User: The target is a bacterial universal stress protein: MSIYKHILIAADFSDHTDQVMQRALALAESAKSQFCLCHIVEDFPLTDFAYEPMISVDLDMRDSLLDAGRQQLASLGEKYHIPADYQWVESGSPGRDIVRIADEHNVDLIVVGSHGRHGIKMLLGSTANAILHHAHCDVLAVRLQDD

The starting design is a 94-residue minibinder: SPRRYRVELPKPAEFGVDPDNEKAQKLLEEFYKALAENGEVFDEGTEAVFESEEAFKKAFRVLVALSREAVKLGETKLVLLFYEWALAFIRAAQ

A model of the two together, with the target as the first chain:
Amino acid sequence: MSIYKHILIAADFSDHTDQVMQRALALAESAKSQFCLCHIVEDFPLTDFAYEPMISVDLDMRDSLLDAGRQQLASLGEKYHIPADYQWVESGSPGRDIVRIADEHNVDLIVVGSHGRHGIKMLLGSTANAILHHAHCDVLAVRLQDD
Amino acid sequence: SPRRYRVELPKPAEFGVDPDNEKAQKLLEEFYKALAENGEVFDEGTEAVFESEEAFKKAFRVLVALSREAVKLGETKLVLLFYEWALAFIRAAQ
């Protein structure tokens, strides 16, 4: 029986998303835990380099990615039976905003992959590291198989 | 000394981009062509090195234009891939 009642899964839609989902579902096998899904579209840092090329497409691209994120979460929710009311997609800062969402919804466990698509030589990816620094609940960083 | 720009680019398959999706593959081909025209490409397109800011910016502008086209076509998995590639360029510029 799981001690966690509200589990938030932070999805990044990598090849490893199923590994993260499977680990979270194993923790809640008792069927007493409520699962929530979130995805944060990372804001572009509009530095001097990126400002001019991106200003013409930034909002449209962001809207498209929010819609894509909603579609991908809906597919994941259908596969794992997580209702749409427990699926959240926002733009912002992943580490900060995942913690904020967890606080707002009384989440007692955040599940995240230990690194993103490119963090092969790091012990912990930037998003997972930021969540661990700022979370007010337990955090499970699922160790990912990159090869 | 002149600055070199190194960009690491995740593979399309990591984002579920279907190799049989002709619209997505056409845009990917256009970008890989822009990479090869402006820089040196390694590891089956997962790394590119640019020897000048001009070449680096030119490749980035092509990526932005193709991202707009991917949005217009509703190619959601490709939009996500191009977004991650754009973030990789931005990080390399810092």

Where does it sit on the target?

Expert: Binder helix 2 lies against target F49, M54, V57 and M61. Helix 3 covers target V41, E42, F44 and P45, along with a helical stretch bearing L65 and A68. The site is largely hydrophobic, with polar and charged groups mixed in. All structures and outcomes here come from computational predictions, not measurements.

User: What does V79E do in binder helix 3?

Expert: It ranks lower than the parent sequence, meaning the best design so far, and is dropped. Binder V79 rests against target L65, whereas glutamate hydrogen-bonds to target S64. The new bond probably does not repay the loss of nonpolar packing.

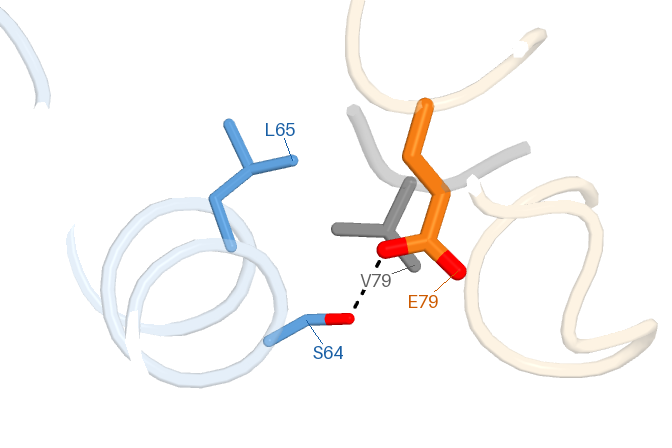
V79E beside target S64 and L65, with the old side chain in gray, the new one in orange and target residues in blue. The close-ups each come from a single predicted structure, whose polar contacts are dashed; a bond that most other predictions lack is treated as absent in the text.

User: What about R61I in helix 2?

Expert: The ranking hardly moves, so R61 stays. The arginine only grazes target P53, and isoleucine finds no lasting contact, so little seems to be lost or gained.

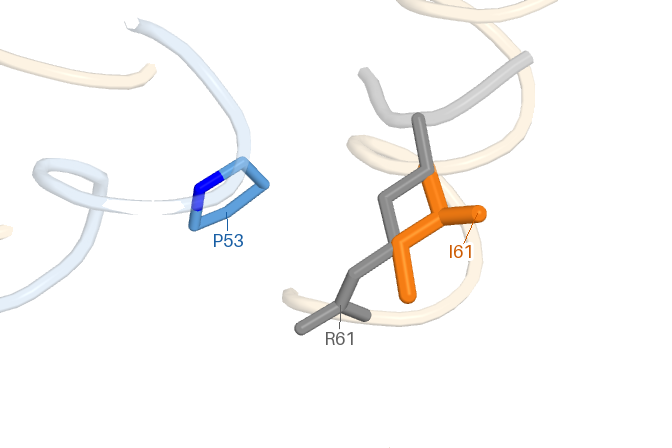
R61I with target P53.

User: And E8R, in the first strand?

Expert: This variant ranks about level with the parent sequence and is not kept. Binder E8 brushes target H118, while arginine has no steady partner. Elsewhere, binder R68 gains a salt bridge to target D60 and binder T76 a hydrogen bond to target Q71, but some packing is lost, so the changes may cancel.

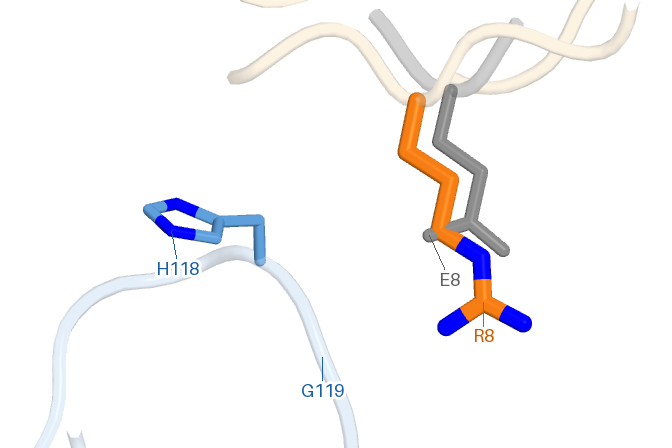
E8R near target H118 and G119.

User: How does L87Y fare in helix 3?

Expert: It ranks about the same, and leucine remains. Tyrosine preserves the packing against target E42 and F44, reaches P45 and hydrogen-bonds to E42. An added bond can be worth little when both partners must give up water to form it, which may apply here.

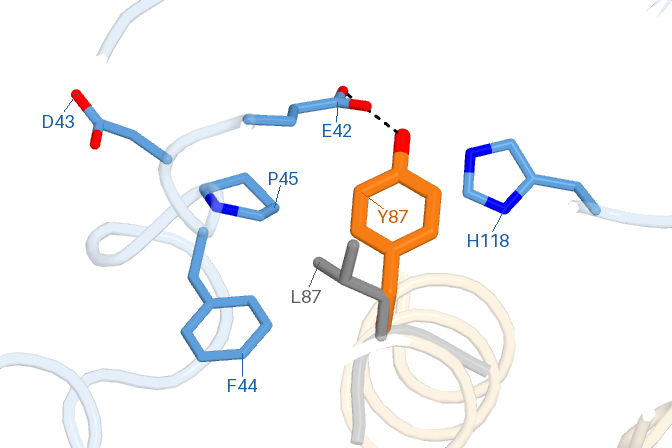
L87Y with target E42, F44 and P45.

User: What happens with F60H and Y83M together?

Expert: The pair ranks far lower and is discarded. In the parent sequence, F60 in helix 2 lies against target F49 and M54. Binder Y83 in helix 3 nestles among target V41, E42, F44, M61 and L65, and hydrogen-bonds to the E42 backbone. The variant cannot be placed reliably on the target, so its contacts are unknown, and either mutation could be responsible.

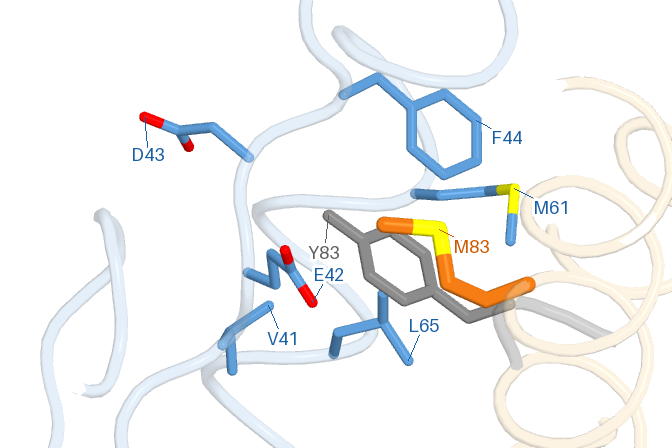
Y83M among target V41, E42, F44, M61 and L65.

User: And Y83D alone?

Expert: That also ranks far lower, so the parent sequence stands. No trustworthy arrangement of the complex emerges. Aspartate removes the ring and would bring a negative charge into mostly nonpolar surroundings next to target E42, a likely mismatch.

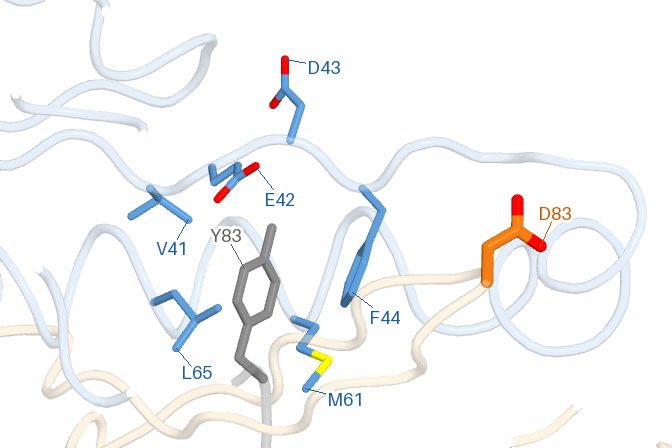
Y83D laid onto the parent sequence's pose, with target V41, E42, F44, M61 and L65.

User: What do K57W and A86Y do as a pair?

Expert: They rank lower, and neither is kept. Binder K57 in helix 2 originally touches target F49, and A86 in helix 3 touches target F44. Both replacements engage target I55 instead, tryptophan by packing and tyrosine through a hydrogen bond to its backbone. The binder shifts, and its F60 loses target M54, suggesting that the added bulk does not fit the original arrangement.

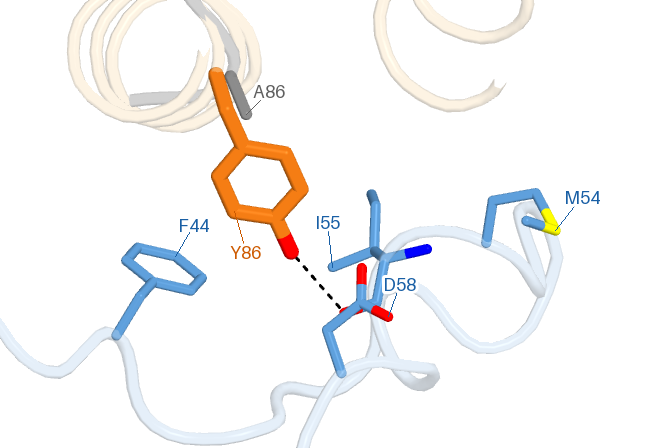
A86Y with target F44, M54, I55 and D58.

User: How does Y83L compare?

Expert: Leucine ranks lower than tyrosine and is set aside. The modelled placement is too uncertain to read contacts from. Leucine is hydrophobic but has neither a flat ring nor a side-chain group to bond with the target E42 backbone, so hydrophobicity alone seems insufficient here.

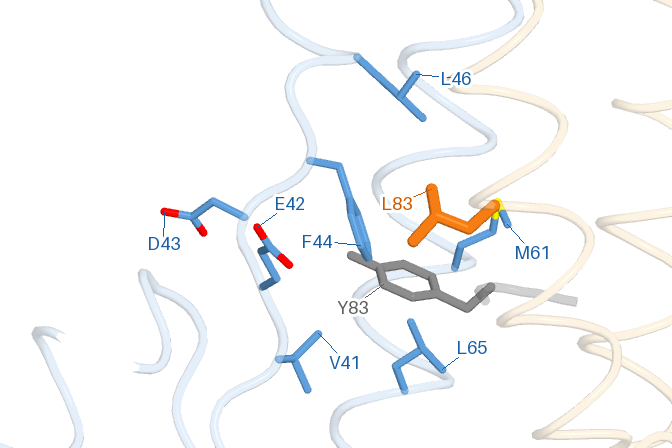
Y83L surrounded by target V41, E42, F44, M61 and L65.

User: What about F15Y with R68N?

Expert: This variant ranks far lower, leaving the parent sequence in place. Binder F15, in a loop, lies against target R117, while R68 in helix 2 hydrogen-bonds to target S56 and touches V57. The shorter asparagine might not reach those partners, but without a dependable model of the complex, the cause remains open.

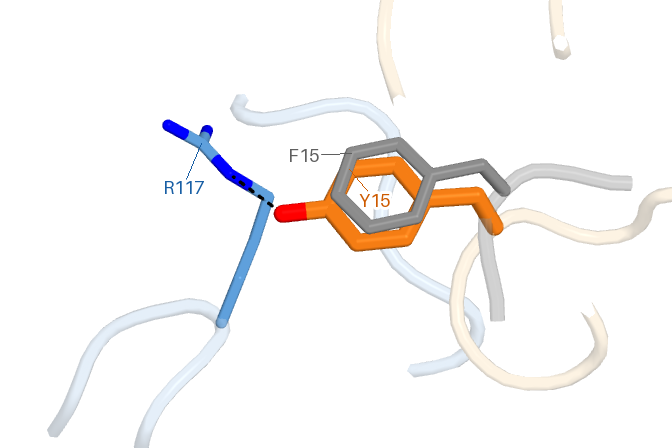
F15Y beside target R117.

User: And Y83H?

Expert: It ranks far higher and becomes the parent sequence. Histidine keeps the packing against target V41, F44 and L65 and the hydrogen bond to the E42 backbone, while giving up packing against E42 and M61. Along helix 3, binder T76, K77 and V79 gain contacts with target Q71, Q72 and A68, respectively, although a few contacts elsewhere disappear. A smaller ring that still hydrogen-bonds may let the helix settle better, a combination that leucine and aspartate do not offer.

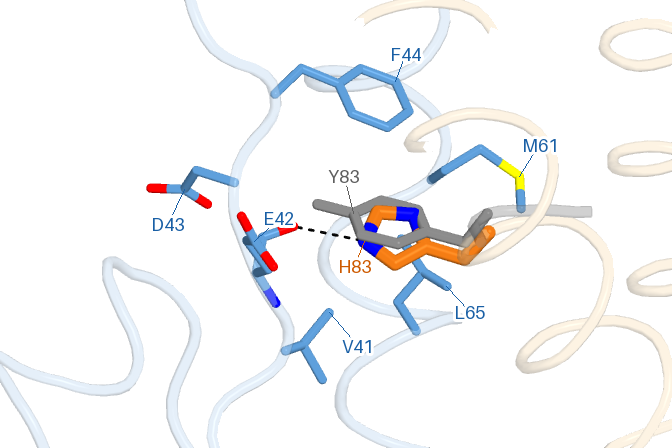
Y83H among target V41, E42, F44, M61 and L65.

User: What does F56M do in helix 2?

Expert: The ranking is essentially unchanged, so the parent sequence keeps F56. Either side chain lies against target F49, suggesting that a ring is not required. Binder K57 and R61 gain contact with target P53, and R61 forms a salt bridge to target E52, without evident benefit.

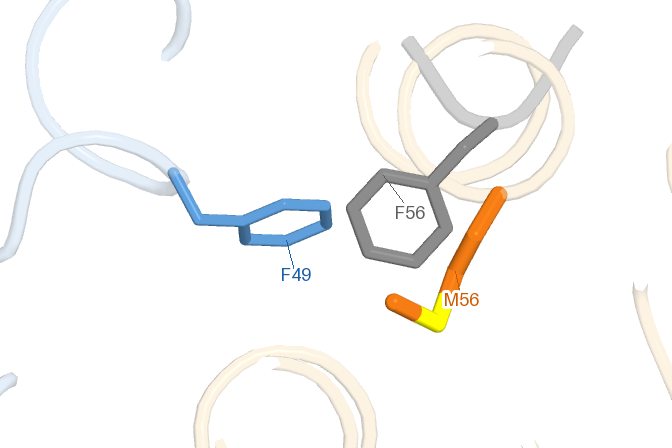
F56M against target F49.

User: How about E53V with H83G?

Expert: Together they rank lower and are dropped. Binder E53 in helix 2 rests on target F49, whereas valine only skims target E52. Glycine at 83 loses the hydrogen bond and most of the packing, and binder V71 parts from target M61 and S64. Losing the ring is a plausible cause, especially as glycine also tends to destabilize helices, but E53V may contribute.

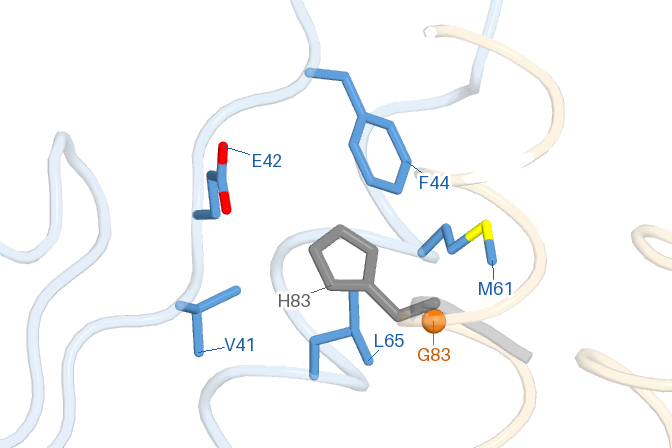
H83G with target V41, E42, F44, M61 and L65.

User: And E53L with R68N?

Expert: This pair ranks lower too, so neither carries forward. Leucine makes only glancing contact with target F49. In the parent sequence, R68 hydrogen-bonds to target S56 and forms a salt bridge with D60, while asparagine merely brushes target V57 and M61. Arginine's reach and charge may matter, though this variant does not isolate them.

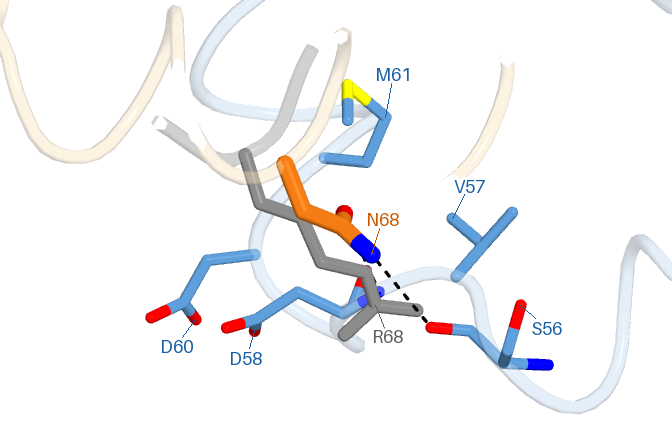
R68N near target S56, V57, D60 and M61.

User: What comes of I90R in helix 3?

Expert: Arginine ranks lower, and I90 stays. Isoleucine fits against target F44, P45 and M54. Arginine trades that for a salt bridge to target E42 and a hydrogen bond to the D43 backbone, while binder R91 loses its own bridge to E42. The variant appears to sacrifice hydrophobic packing for a charge pair the binder already has.

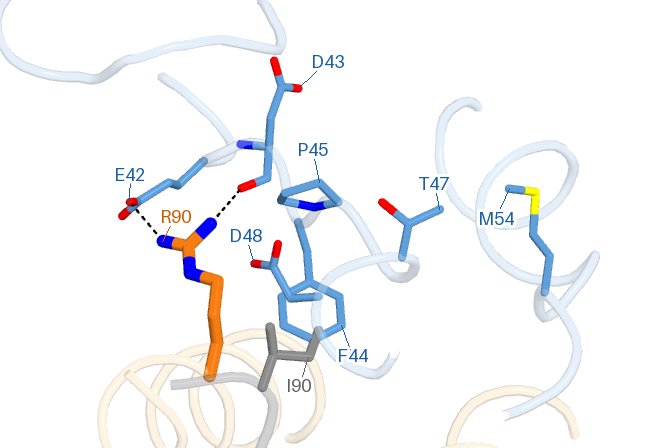
I90R with target E42, D43, F44, P45 and M54.

User: What about E53F alone?

Expert: It ranks on a par with the parent sequence and is not adopted. Phenylalanine lies against target F49, as glutamate does. This tolerance hints that H83G and R68N account for the earlier paired losses, although valine and leucine at 53 need not behave like phenylalanine.

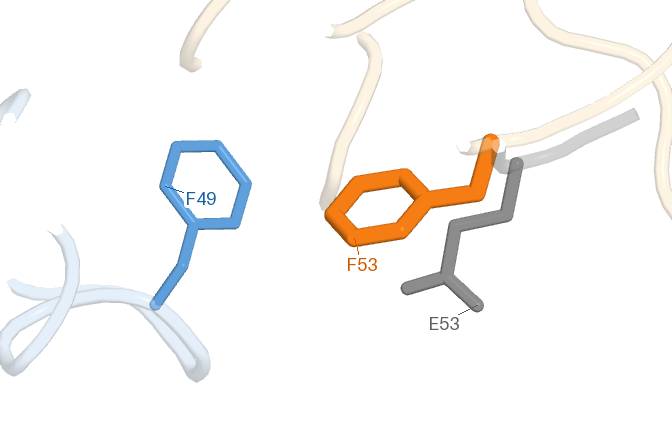
E53F beside target F49.

User: How do R68V and L80R fare together?

Expert: The variant ranks lower and is not kept. Valine touches target V57 but loses the polar links to S56 and D60. Binder L80 in helix 3 sits against target F13, A68 and Q72. Its replacement touches target L65 and hydrogen-bonds to Q72, but comes close to the positive charge of target R117. Binder T76 and K77 also lose contacts. Both charge repulsion and the lost interactions could contribute.

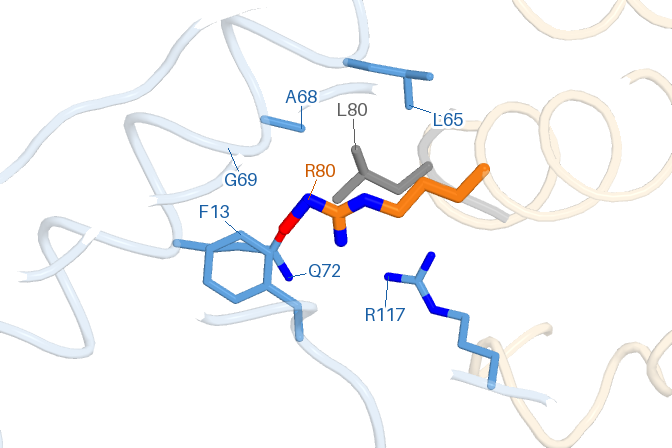
L80R among target F13, L65, A68, Q72 and R117.

User: What about F15R with F56M?

Expert: This combination ranks higher, and both mutations enter the parent sequence. Binder F15 by now only grazes target F13, whereas arginine settles against target S14. Methionine maintains the contact with target F49, and binder K57 and F60 gain target P53 and A50, respectively. Since F56M alone changes little, F15R probably supplies the gain, by itself or together with methionine. Arginine may suit this polar, acidic target loop, although it forms no salt bridge and binder E14 now approaches the like charge of target D15.

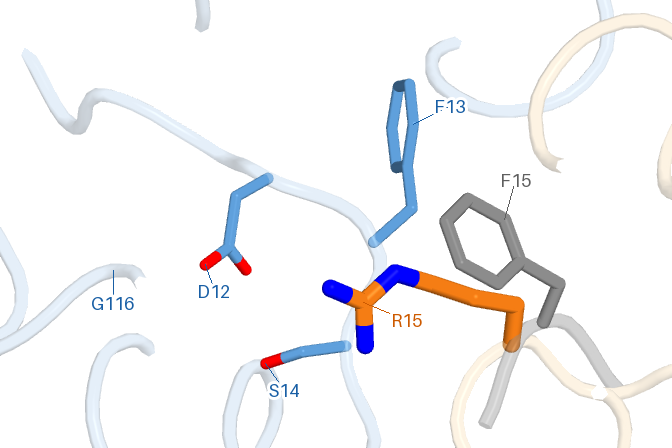
F15R beside target D12, F13 and S14.

User: And M56L?

Expert: It ranks much the same, so M56 remains. Leucine also rests against target F49, and binder F89 loses its contact with that residue at no apparent cost. Position 56 seems to accept several sizeable nonpolar side chains.

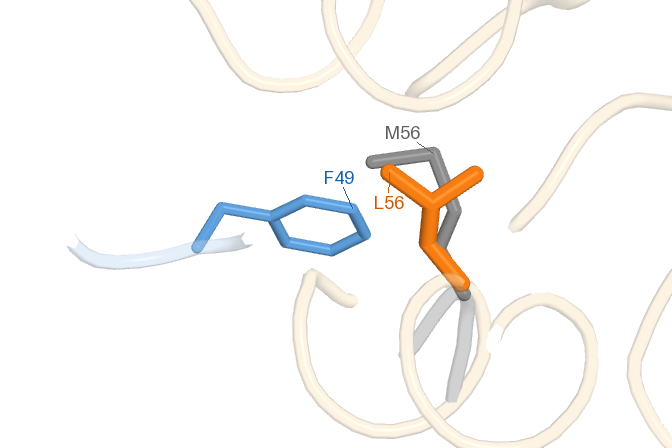
M56L against target F49.

User: Which design ranks highest overall?

Expert: The one carrying F15R, F56M and Y83H, which ranks far higher than the start and has a confidently predicted interface.

Its sequence is: SPRRYRVELPKPAERGVDPDNEKAQKLLEEFYKALAENGEVFDEGTEAVFESEEAMKKAFRVLVALSREAVKLGETKLVLLFHEWALAFIRAAQ

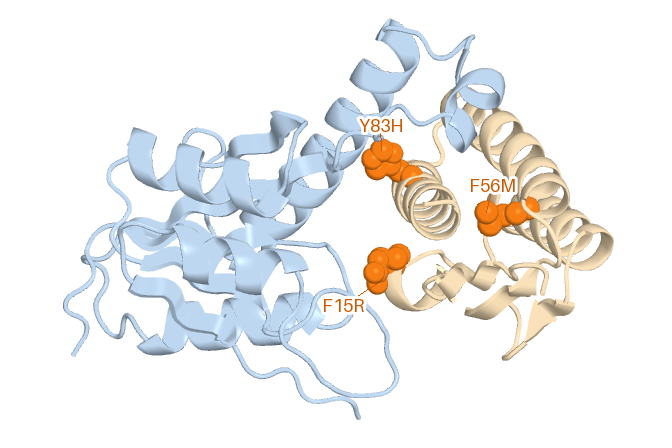
The whole final complex, with the target in pale blue, the binder in pale orange and the side chains of F15R, F56M and Y83H as orange spheres.

User: What does this target want from a binder?

Expert: The predictions most clearly favor histidine at binder position 83, a compact ring that fits among target V41, F44 and L65 while hydrogen-bonding to the E42 backbone. On the same helix, they favor nonpolar V79 against target L65 and A68, and I90 against target F44 and P45.

The top design also keeps F60 against target F49 and M54, small A86 against target F44, L80 near target F13, and long, polar R68 reaching target S56. The evidence for these comes only from paired mutations. Arginine is favored at binder position 15, at least alongside M56. Position 56 accepts phenylalanine, methionine or leucine, and positions 8, 53, 61 and 87 each tolerate the single mutation tried.

The predictions argue against aspartate or leucine at 83, against trading nonpolar packing for charge at 79 or 90, and against enlarging 57 and 86 together. They do not reward an extra hydrogen bond or salt bridge for its own sake, and instead favor polar contacts that leave the main hydrophobic packing in place.